The target was a bacterial cupin type-2 domain-containing protein.

Target sequence: MDVTNYFPGDEMNLIDLGDGIKRKVTAYSDNLMCVEVHFEEGAVGALHSHPHEQITYILSGRFEFNIGGTKKILSAGDSTYKQPNIEHGAVCLEPGVLLDIFTPSRADFL

Starting antibody Fv, with heavy (HC) and light (LC) chains each numbered sequentially: VH: QVQLKQSGAELVRPGASVKLSCKASGYTFTYYPMNWLKKRPGQGLEWIARINPRNGKVYYNENFKDKATLTAEKSSSNVYMQLSSLTSEDSAVYFCARTWHDYESPYAGVFDVWGTGTTVTVSS VL: DIVMTQSQKFMSTSGGDRVSITCKTSQNSSDNLAWFQQKPGQSPKLLIYSGGYRFTGVSDRFTGSGSGTEFIFTISYAQSEDLADYFCHQREGNLSTFGAGTKLELK

Predicted complex (target, then binder):
Amino acid sequence: MDVTNYFPGDEMNLIDLGDGIKRKVTAYSDNLMCVEVHFEEGAVGALHSHPHEQITYILSGRFEFNIGGTKKILSAGDSTYKQPNIEHGAVCLEPGVLLDIFTPSRADFL
Amino acid sequence: QVQLKQSGAELVRPGASVKLSCKASGYTFTYYPMNWLKKRPGQGLEWIARINPRNGKVYYNENFKDKATLTAEKSSSNVYMQLSSLTSEDSAVYFCARTWHDYESPYAGVFDVWGTGTTVTVSS
Amino acid sequence: DIVMTQSQKFMSTSGGDRVSITCKTSQNSSDNLAWFQQKPGQSPKLLIYSGGYRFTGVSDRFTGSGSGTEFIFTISYAQSEDLADYFCHQREGNLSTFGAGTKLELK
Repeated sequence: MDVTNYFPGDEMNLIDLGDGIKRKVTAYSDNLMCVEVHFEEGAVGALHSHPHEQITYILSGRFEFNIGGTKKILSAGDSTYKQPNIEHGAVCLEPGVLLDIFTPSRADFL
Repeated sequence: QVQLKQSGAELVRPGASVKLSCKASGYTFTYYPMNWLKKRPGQGLEWIARINPRNGKVYYNENFKDKATLTAEKSSSNVYMQLSSLTSEDSAVYFCARTWHDYESPYAGVFDVWGTGTTVTVSS
Repeated sequence: DIVMTQSQKFMSTSGGDRVSITCKTSQNSSDNLAWFQQKPGQSPKLLIYSGGYRFTGVSDRFTGSGSGTEFIFTISYAQSEDLADYFCHQREGNLSTFGAGTKLELK
């Protein structure tokens, strides 16, 4: 059996990406992945794209999102949807945490 | 097209200061950190510092914190590096380069677009 | 500090051959090792990142492999346009460190 159902948060590593950004894979399977991304105030998540479909839920803080060239300011409780290959990024306006959900899984994170 | 245009060559005296510029175009300036790097003949590249162009925060290589000062001007999409108290060891080609990273990814970022380089020559 | 060692300062090719360039690191670099190309009089260009992923538009003749503290950059079929300096790079948190480079020359 290759399936893991439980991912205790203290067993998952918070990785320092630099530039005021840290990341933690919280749970995953081949087809679904959940990731926390922690931002310091002012930190910039550079514009990028990937083939994975993505939902972001804002756990805390306030962020400017740029998705497909359209900017919006979002806060805790708000969400975004990113279709495959759309360019997106975020700027942290108030310190916080994003919860990113990908399908399929981001194998490059593991 | 994404471009980083650097200021022209500098010939300066020991003990002086110089301010180099890097003009960004073709992309959303505030969404990519900007770096300065040093290349001397026969030696590898050295990373000097990186600036967040939105808020001006700078991360310095400890070896350069007393040598270099980075600033950014959002309205003109310019990043500057001032080098102070110049010596012959500061004679080099200096590059600006932007950081690209997928912040949702394990890698910490790479230099995807580079400026053309600015030669600084410190004469005796 | 992280030390990045490229043991071969120069390499020669007659064209059409396979060329491999090694980078050894003083610390584990598996997820943050990149390779750059710099041709004479030009700025560096990113080729490989995260130990083995090709950057956009980079020929599939270029590959990166290795893990831990030893990494290899390979050109599967060297061409005259590949004559350049090649550098490994690692980023640890906010600090970037480069190898001294390997120059690929025509034999």

All structures and outcomes here were computed predictions, not laboratory measurements.

Round 1 applied HC p.Asn52Val/p.Tyr59Lys and LC p.Asn94Leu to the starting design, the first running best, or reference. The old residues hydrogen-bonded to the target backbone at Gly42, Gly20 and Asp19, respectively. The combination was predicted to be very harmful and was discarded. The variant could not be placed reliably on the target, so loss of those bonds was only a possible explanation.

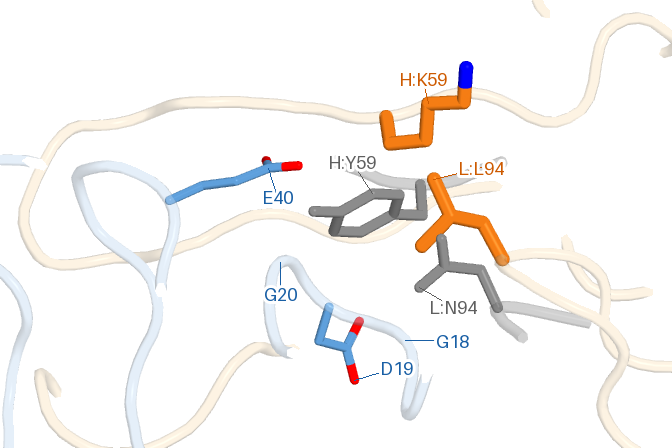
LC p.Asn94Leu and HC p.Tyr59Lys near target Asp19 and Gly20, with old side chains gray, new ones orange and target residues blue. Here and below, any dashes link polar atoms that lie close in one sampled model; a bond that most other predictions lack is treated as absent in the text.

Round 2 tried HC p.Thr30Ser/p.Tyr32Asn/p.Tyr107Val. HC Tyr32 lay against target Ala46 and Leu47, bonding to the latter's backbone, while the other two only grazed the target. These edits were predicted to be harmless but brought no gain, and the reference stayed. HC Asn32 kept only faint contact, suggesting that this ring was dispensable.

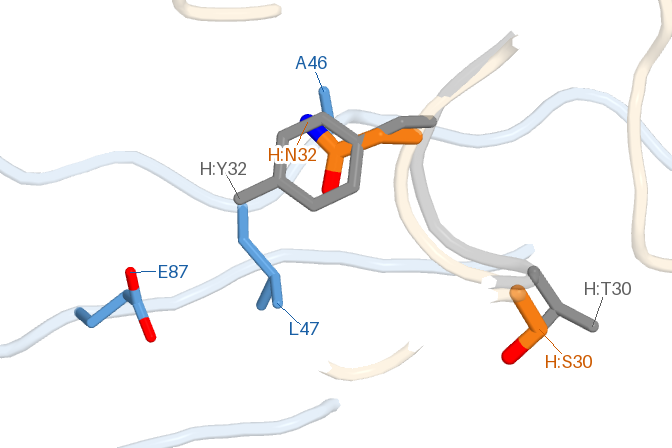
HC p.Thr30Ser/p.Tyr32Asn with target Ala46, Leu47 and Glu87.

In round 3, HC p.Arg50Gln/p.Arg54His and LC p.Gly93Arg replaced two arginines salt-bridged to target Asp19 and Glu64, respectively, and a glycine near target Gly18. The prediction was harmful, and the edits were dropped. HC Gln50 still hydrogen-bonded to target Asp19 and HC His54 still touched target Val91, but both charge pairs had gone, a plausible cost.

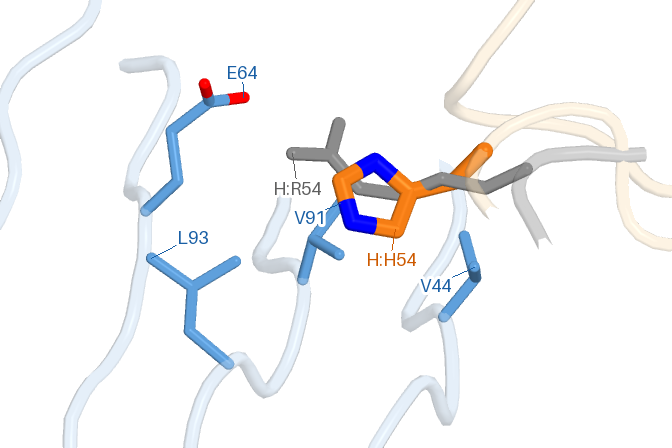
HC p.Arg54His with target Glu64, Val91 and Leu93.

Round 4 combined HC p.Tyr59Arg/p.Asp102His with LC p.Arg91His. HC Tyr59 and LC Arg91 held target Asp19, while HC Asp102 engaged target His48 and Arg106. Predicted to be harmful, the set was not kept. HC His102 gained contacts with target Gly45 and Ala46, but these perhaps failed to offset a detached HC Arg59 and lost salt bridges to target Asp19, Glu40 and Arg106.

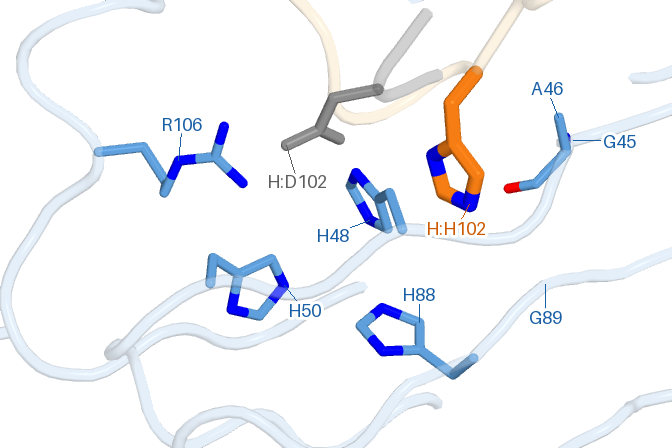
HC p.Asp102His with target Ala46, His48 and Arg106.

Round 5 made HC p.Thr30Arg/p.Thr99Leu/p.Tyr107Phe, at positions that merely brushed target Val44, Asp19 and Leu17. The result was predicted to be very harmful, so the reference stood. No dependable complex emerged, and the sparse original contacts did not explain why.

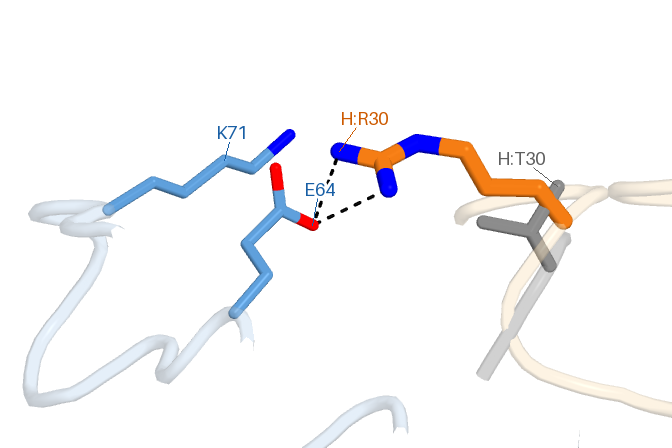
HC p.Thr30Arg with target Glu64 and Lys71.

Round 6 introduced HC p.Arg54Tyr/p.Glu104Gln. HC Arg54 paired with target Glu64 and touched Val91. HC Glu104 hydrogen-bonded to target His48, His50, Gln54 and His88, close to the like-charged Asp100. The pair was predicted to be helpful and became the reference. HC Tyr54 rested on target Val91 and Leu93, while HC Gln104 lost the polar network. Either added hydrophobic contact or relief of charge repulsion could have contributed.

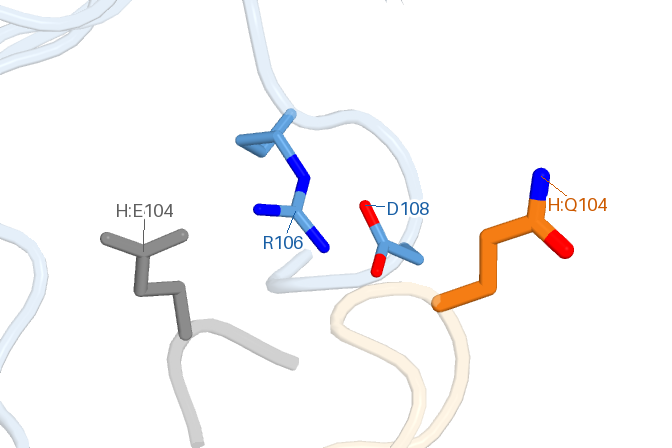
HC p.Glu104Gln near target Arg106 and Asp108, with the old binder overlaid on the new pose.

Round 7 paired the reversal HC p.Gln104Glu with LC p.Asp31Asn. The glutamine skimmed target Arg106 and Asp108, and the aspartate had no stable partner. This was predicted to be harmless, leaving the reference unchanged. HC Glu104 regained its network without net benefit, perhaps because repulsion from target Asp100 returned too. That pointed tentatively to HC Tyr54 as the source of the previous gain.

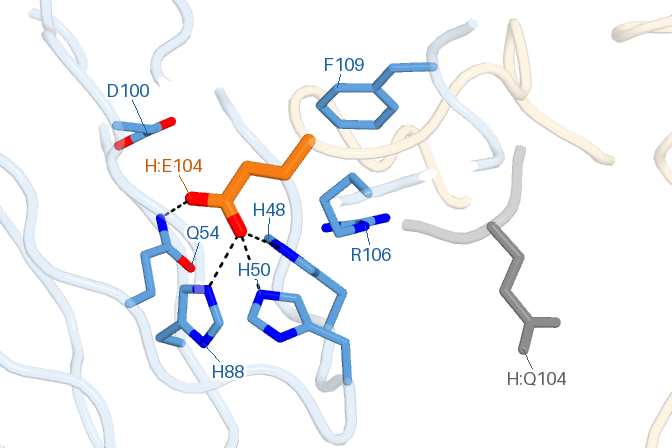
HC p.Gln104Glu among target His48, His50, Gln54 and His88, with the old binder overlaid on the new pose.

Round 8 tested HC p.Ser105Ile and LC p.Asn94Asp. The serine scarcely reached target Asp108, and the asparagine bonded to the backbone of target Asp19. The edits came out as harmless in the prediction and were not adopted. HC Ile105 remained peripheral and LC Asp94 kept the bond despite the neighbouring negative charge, which may explain the small effect.

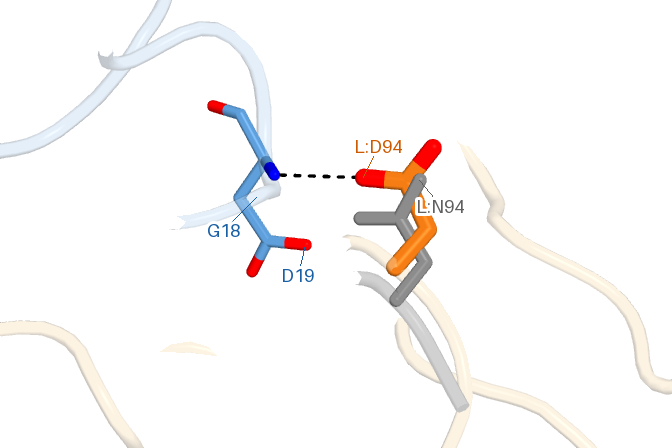
LC p.Asn94Asp with target Gly18 and Asp19.

Round 9 brought HC p.Tyr31Trp/p.Tyr32Asn/p.Arg50Tyr. HC Tyr31 nestled among target Val44, Leu47, Asn66, Gly89, Ala90 and Val91 and hydrogen-bonded to Glu64. HC Tyr32 held target Leu47, and HC Arg50 paired with target Asp19. The set was predicted to be very harmful and was rejected. HC Trp31 preserved the packing but not the hydrogen bonds, and HC Tyr50 could not form the salt bridge. Since HC Asn32 had been tolerated earlier, these losses were the likelier causes.

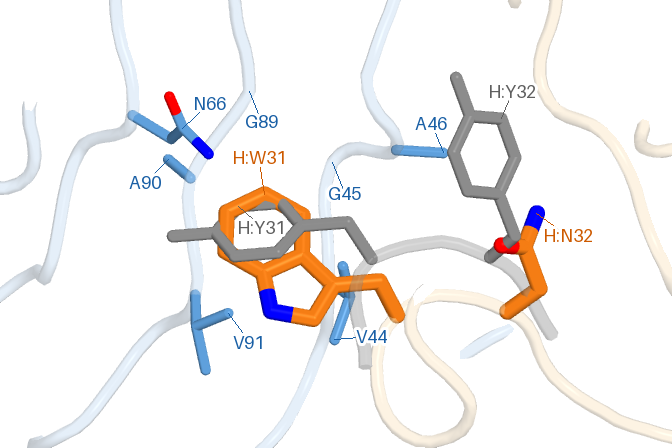
HC p.Tyr31Trp/p.Tyr32Asn with target Val44, Ala46, Asn66 and Val91.

In round 10, HC p.Thr30Ser/p.Tyr31Asn changed that same nestled tyrosine and the threonine beside target Val44. A very harmful effect was predicted, and the reference held. Of the tyrosine's partners, HC Asn31 retained only target Val44. HC Ser30 had been tolerated in round 2, so the missing ring and hydroxyl probably accounted for the decline.

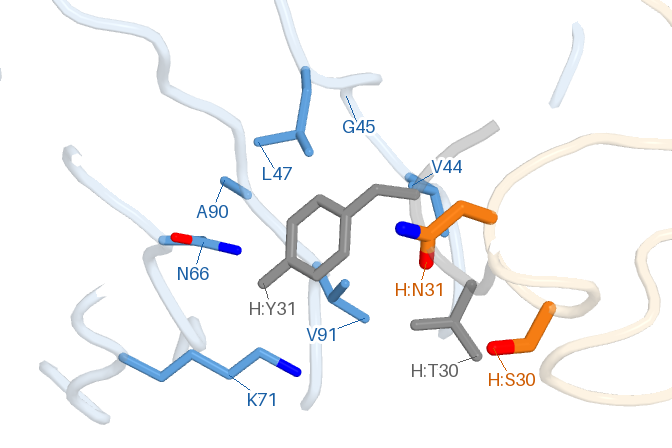
HC p.Thr30Ser/p.Tyr31Asn with target Val44, Leu47 and Val91.

Round 11 joined HC p.Pro106His to LC p.Arg91Val. The proline sat against target Arg23 and Phe109, and the arginine formed a salt bridge with target Asp19. Together they were predicted to be harmless, and neither was carried forward. HC His106 still met target Phe109, whereas LC Val91 lost contact. HC Arg50 may have been partner enough for target Asp19.

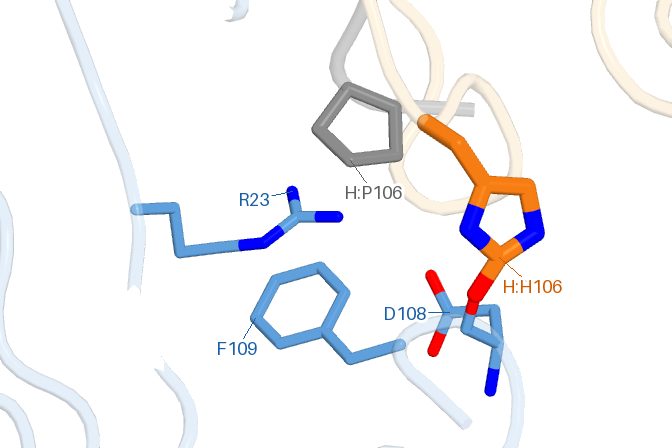
HC p.Pro106His with target Arg23, Asp108 and Phe109.

Round 12 made HC p.Thr28Glu/p.Gln104Glu/p.Pro106Asp. The threonine lightly touched target Leu47, Asn66 and Lys71, the glutamine was marginal, and the proline leaned on target Arg23 and Phe109. Predicted to be helpful, this design became the reference. HC Glu28 packed against target Leu47 and paired with Lys71. HC Glu104 recovered its network and paired with target Arg106, while HC Asp106 made little contact. The new salt bridges offered a likely reason, although no edit was tested alone.

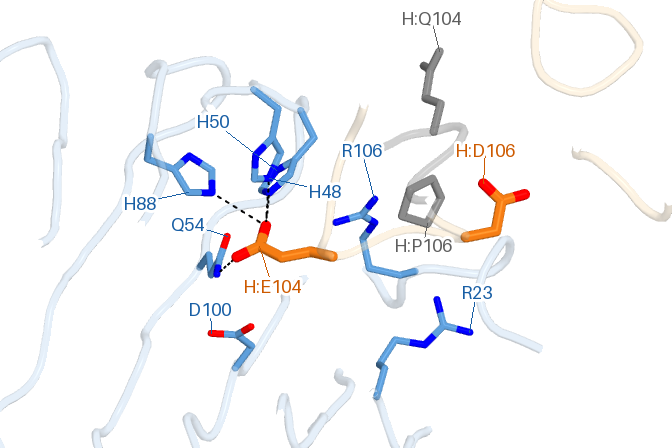
HC p.Gln104Glu/p.Pro106Asp near target Arg23, His48 and Arg106, with the old binder overlaid on the new pose.

Round 13 tried HC p.Tyr31Val/p.Tyr32Phe. The first tyrosine still bonded to target Glu64 and covered the patch around Ala90, and the second lay on target Ala46 and Leu47. The pair was predicted to be very harmful and was set aside. HC Val31 reached only target Val44, and HC Phe32 hardly met target Ala46. Again, a small residue at HC position 31 seemed unable to span the patch.

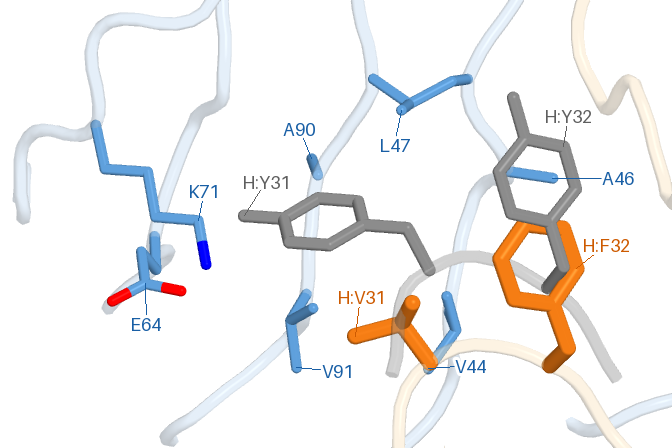
HC p.Tyr31Val/p.Tyr32Phe with target Val44, Ala46, Leu47 and Glu64.

Round 14 combined HC p.Asp102Met/p.Tyr103Asn with LC p.Asn94Leu. HC Asp102 engaged target His48 and Arg106, HC Tyr103 pressed against target Ile21, Phe39, Gly45 and His48, and LC Asn94 bonded to the target backbone at Asp19. The change was predicted to be harmful and was not retained. HC Asn103 made polar bonds but lost the hydrophobic contacts, HC Met102 was barely engaged, and LC Leu94 rested on target Gly18. Neighbouring HC Glu104 also lost bonds to target His48 and His50, suggesting a less well seated loop.

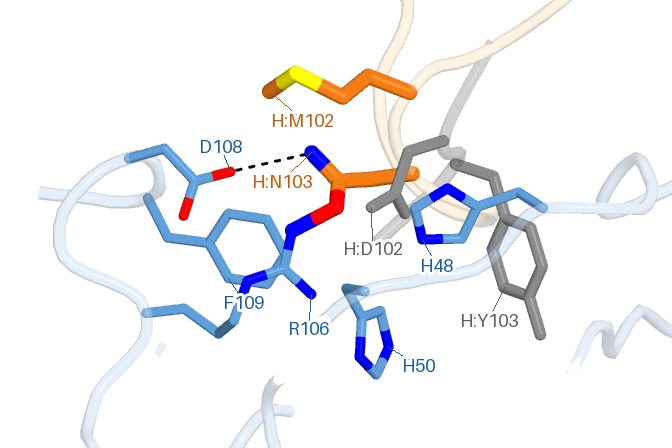
HC p.Asp102Met/p.Tyr103Asn near target His48, His50 and Arg106, with the old binder overlaid on the new pose.

Round 15 introduced HC p.His101Phe/p.Ser105Ile/p.Tyr107Pro. The histidine touched target Ala46, the serine hydrogen-bonded to target Arg23 and Asp108, and the tyrosine grazed target Leu17. The trio was predicted to be helpful and became the reference. HC Phe101 and Pro107 both met target Leu17, the proline also reaching Phe109, while HC Ile105 settled among target His50, His52, Phe102, Arg106 and Phe109. Greater hydrophobic burial was the likely reason. The same isoleucine had stayed peripheral in round 8, so its fit apparently depended on the surrounding loop.

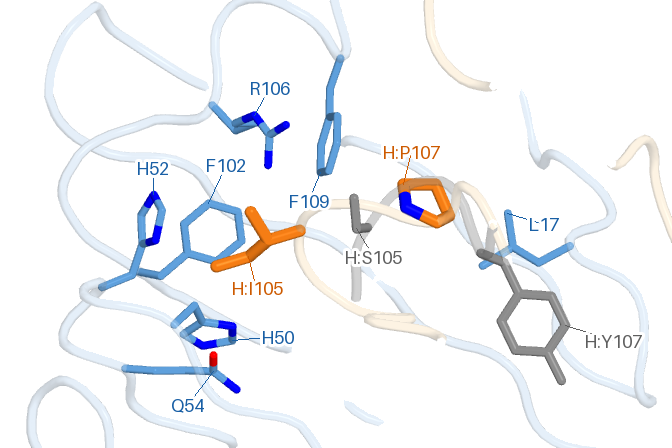
HC p.Ser105Ile/p.Tyr107Pro with target Leu17, His50, Phe102 and Phe109.

The best design overall carried HC p.Thr28Glu/p.Arg54Tyr/p.His101Phe/p.Ser105Ile/p.Pro106Asp/p.Tyr107Pro and an unchanged LC. It was predicted to be far better than the start, with a confidently modelled interface.

Final sequence: VH: QVQLKQSGAELVRPGASVKLSCKASGYEFTYYPMNWLKKRPGQGLEWIARINPYNGKVYYNENFKDKATLTAEKSSSNVYMQLSSLTSEDSAVYFCARTWFDYEIDPAGVFDVWGTGTTVTVSS VL: DIVMTQSQKFMSTSGGDRVSITCKTSQNSSDNLAWFQQKPGQSPKLLIYSGGYRFTGVSDRFTGSGSGTEFIFTISYAQSEDLADYFCHQREGNLSTFGAGTKLELK

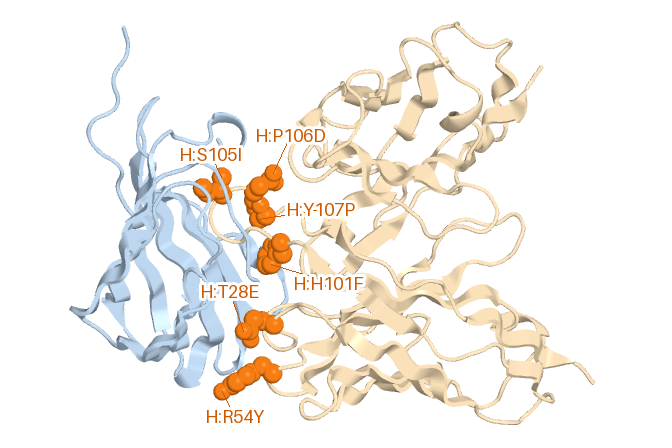
The whole final complex, with the target pale blue, the binder pale orange and side chains differing from the start as orange spheres.

The predictions most consistently favored tyrosine at HC position 31, where it covered the target patch around Leu47 and Val91 and bonded to Glu64. In the third HC loop, they favored acidic residues at 102 and 106, aromatic Tyr103, and nonpolar side chains at 101, 105 and 107 facing target Leu17, Phe102 and Phe109. HC position 104 accepted glutamate or glutamine. Around this core, the preferred design placed HC Arg50 against target Asp19, HC Glu28 against target Lys71 and HC Tyr54 on target Val91.

HC Tyr32 and LC Arg91 appeared more forgiving. The predictions disfavored sets that replaced HC Tyr31, Arg50, Tyr59, Asp102 or Tyr103, as well as the set placing larger side chains at HC positions 30 and 99. Because edits always came in groups, each single-position preference remained an inference.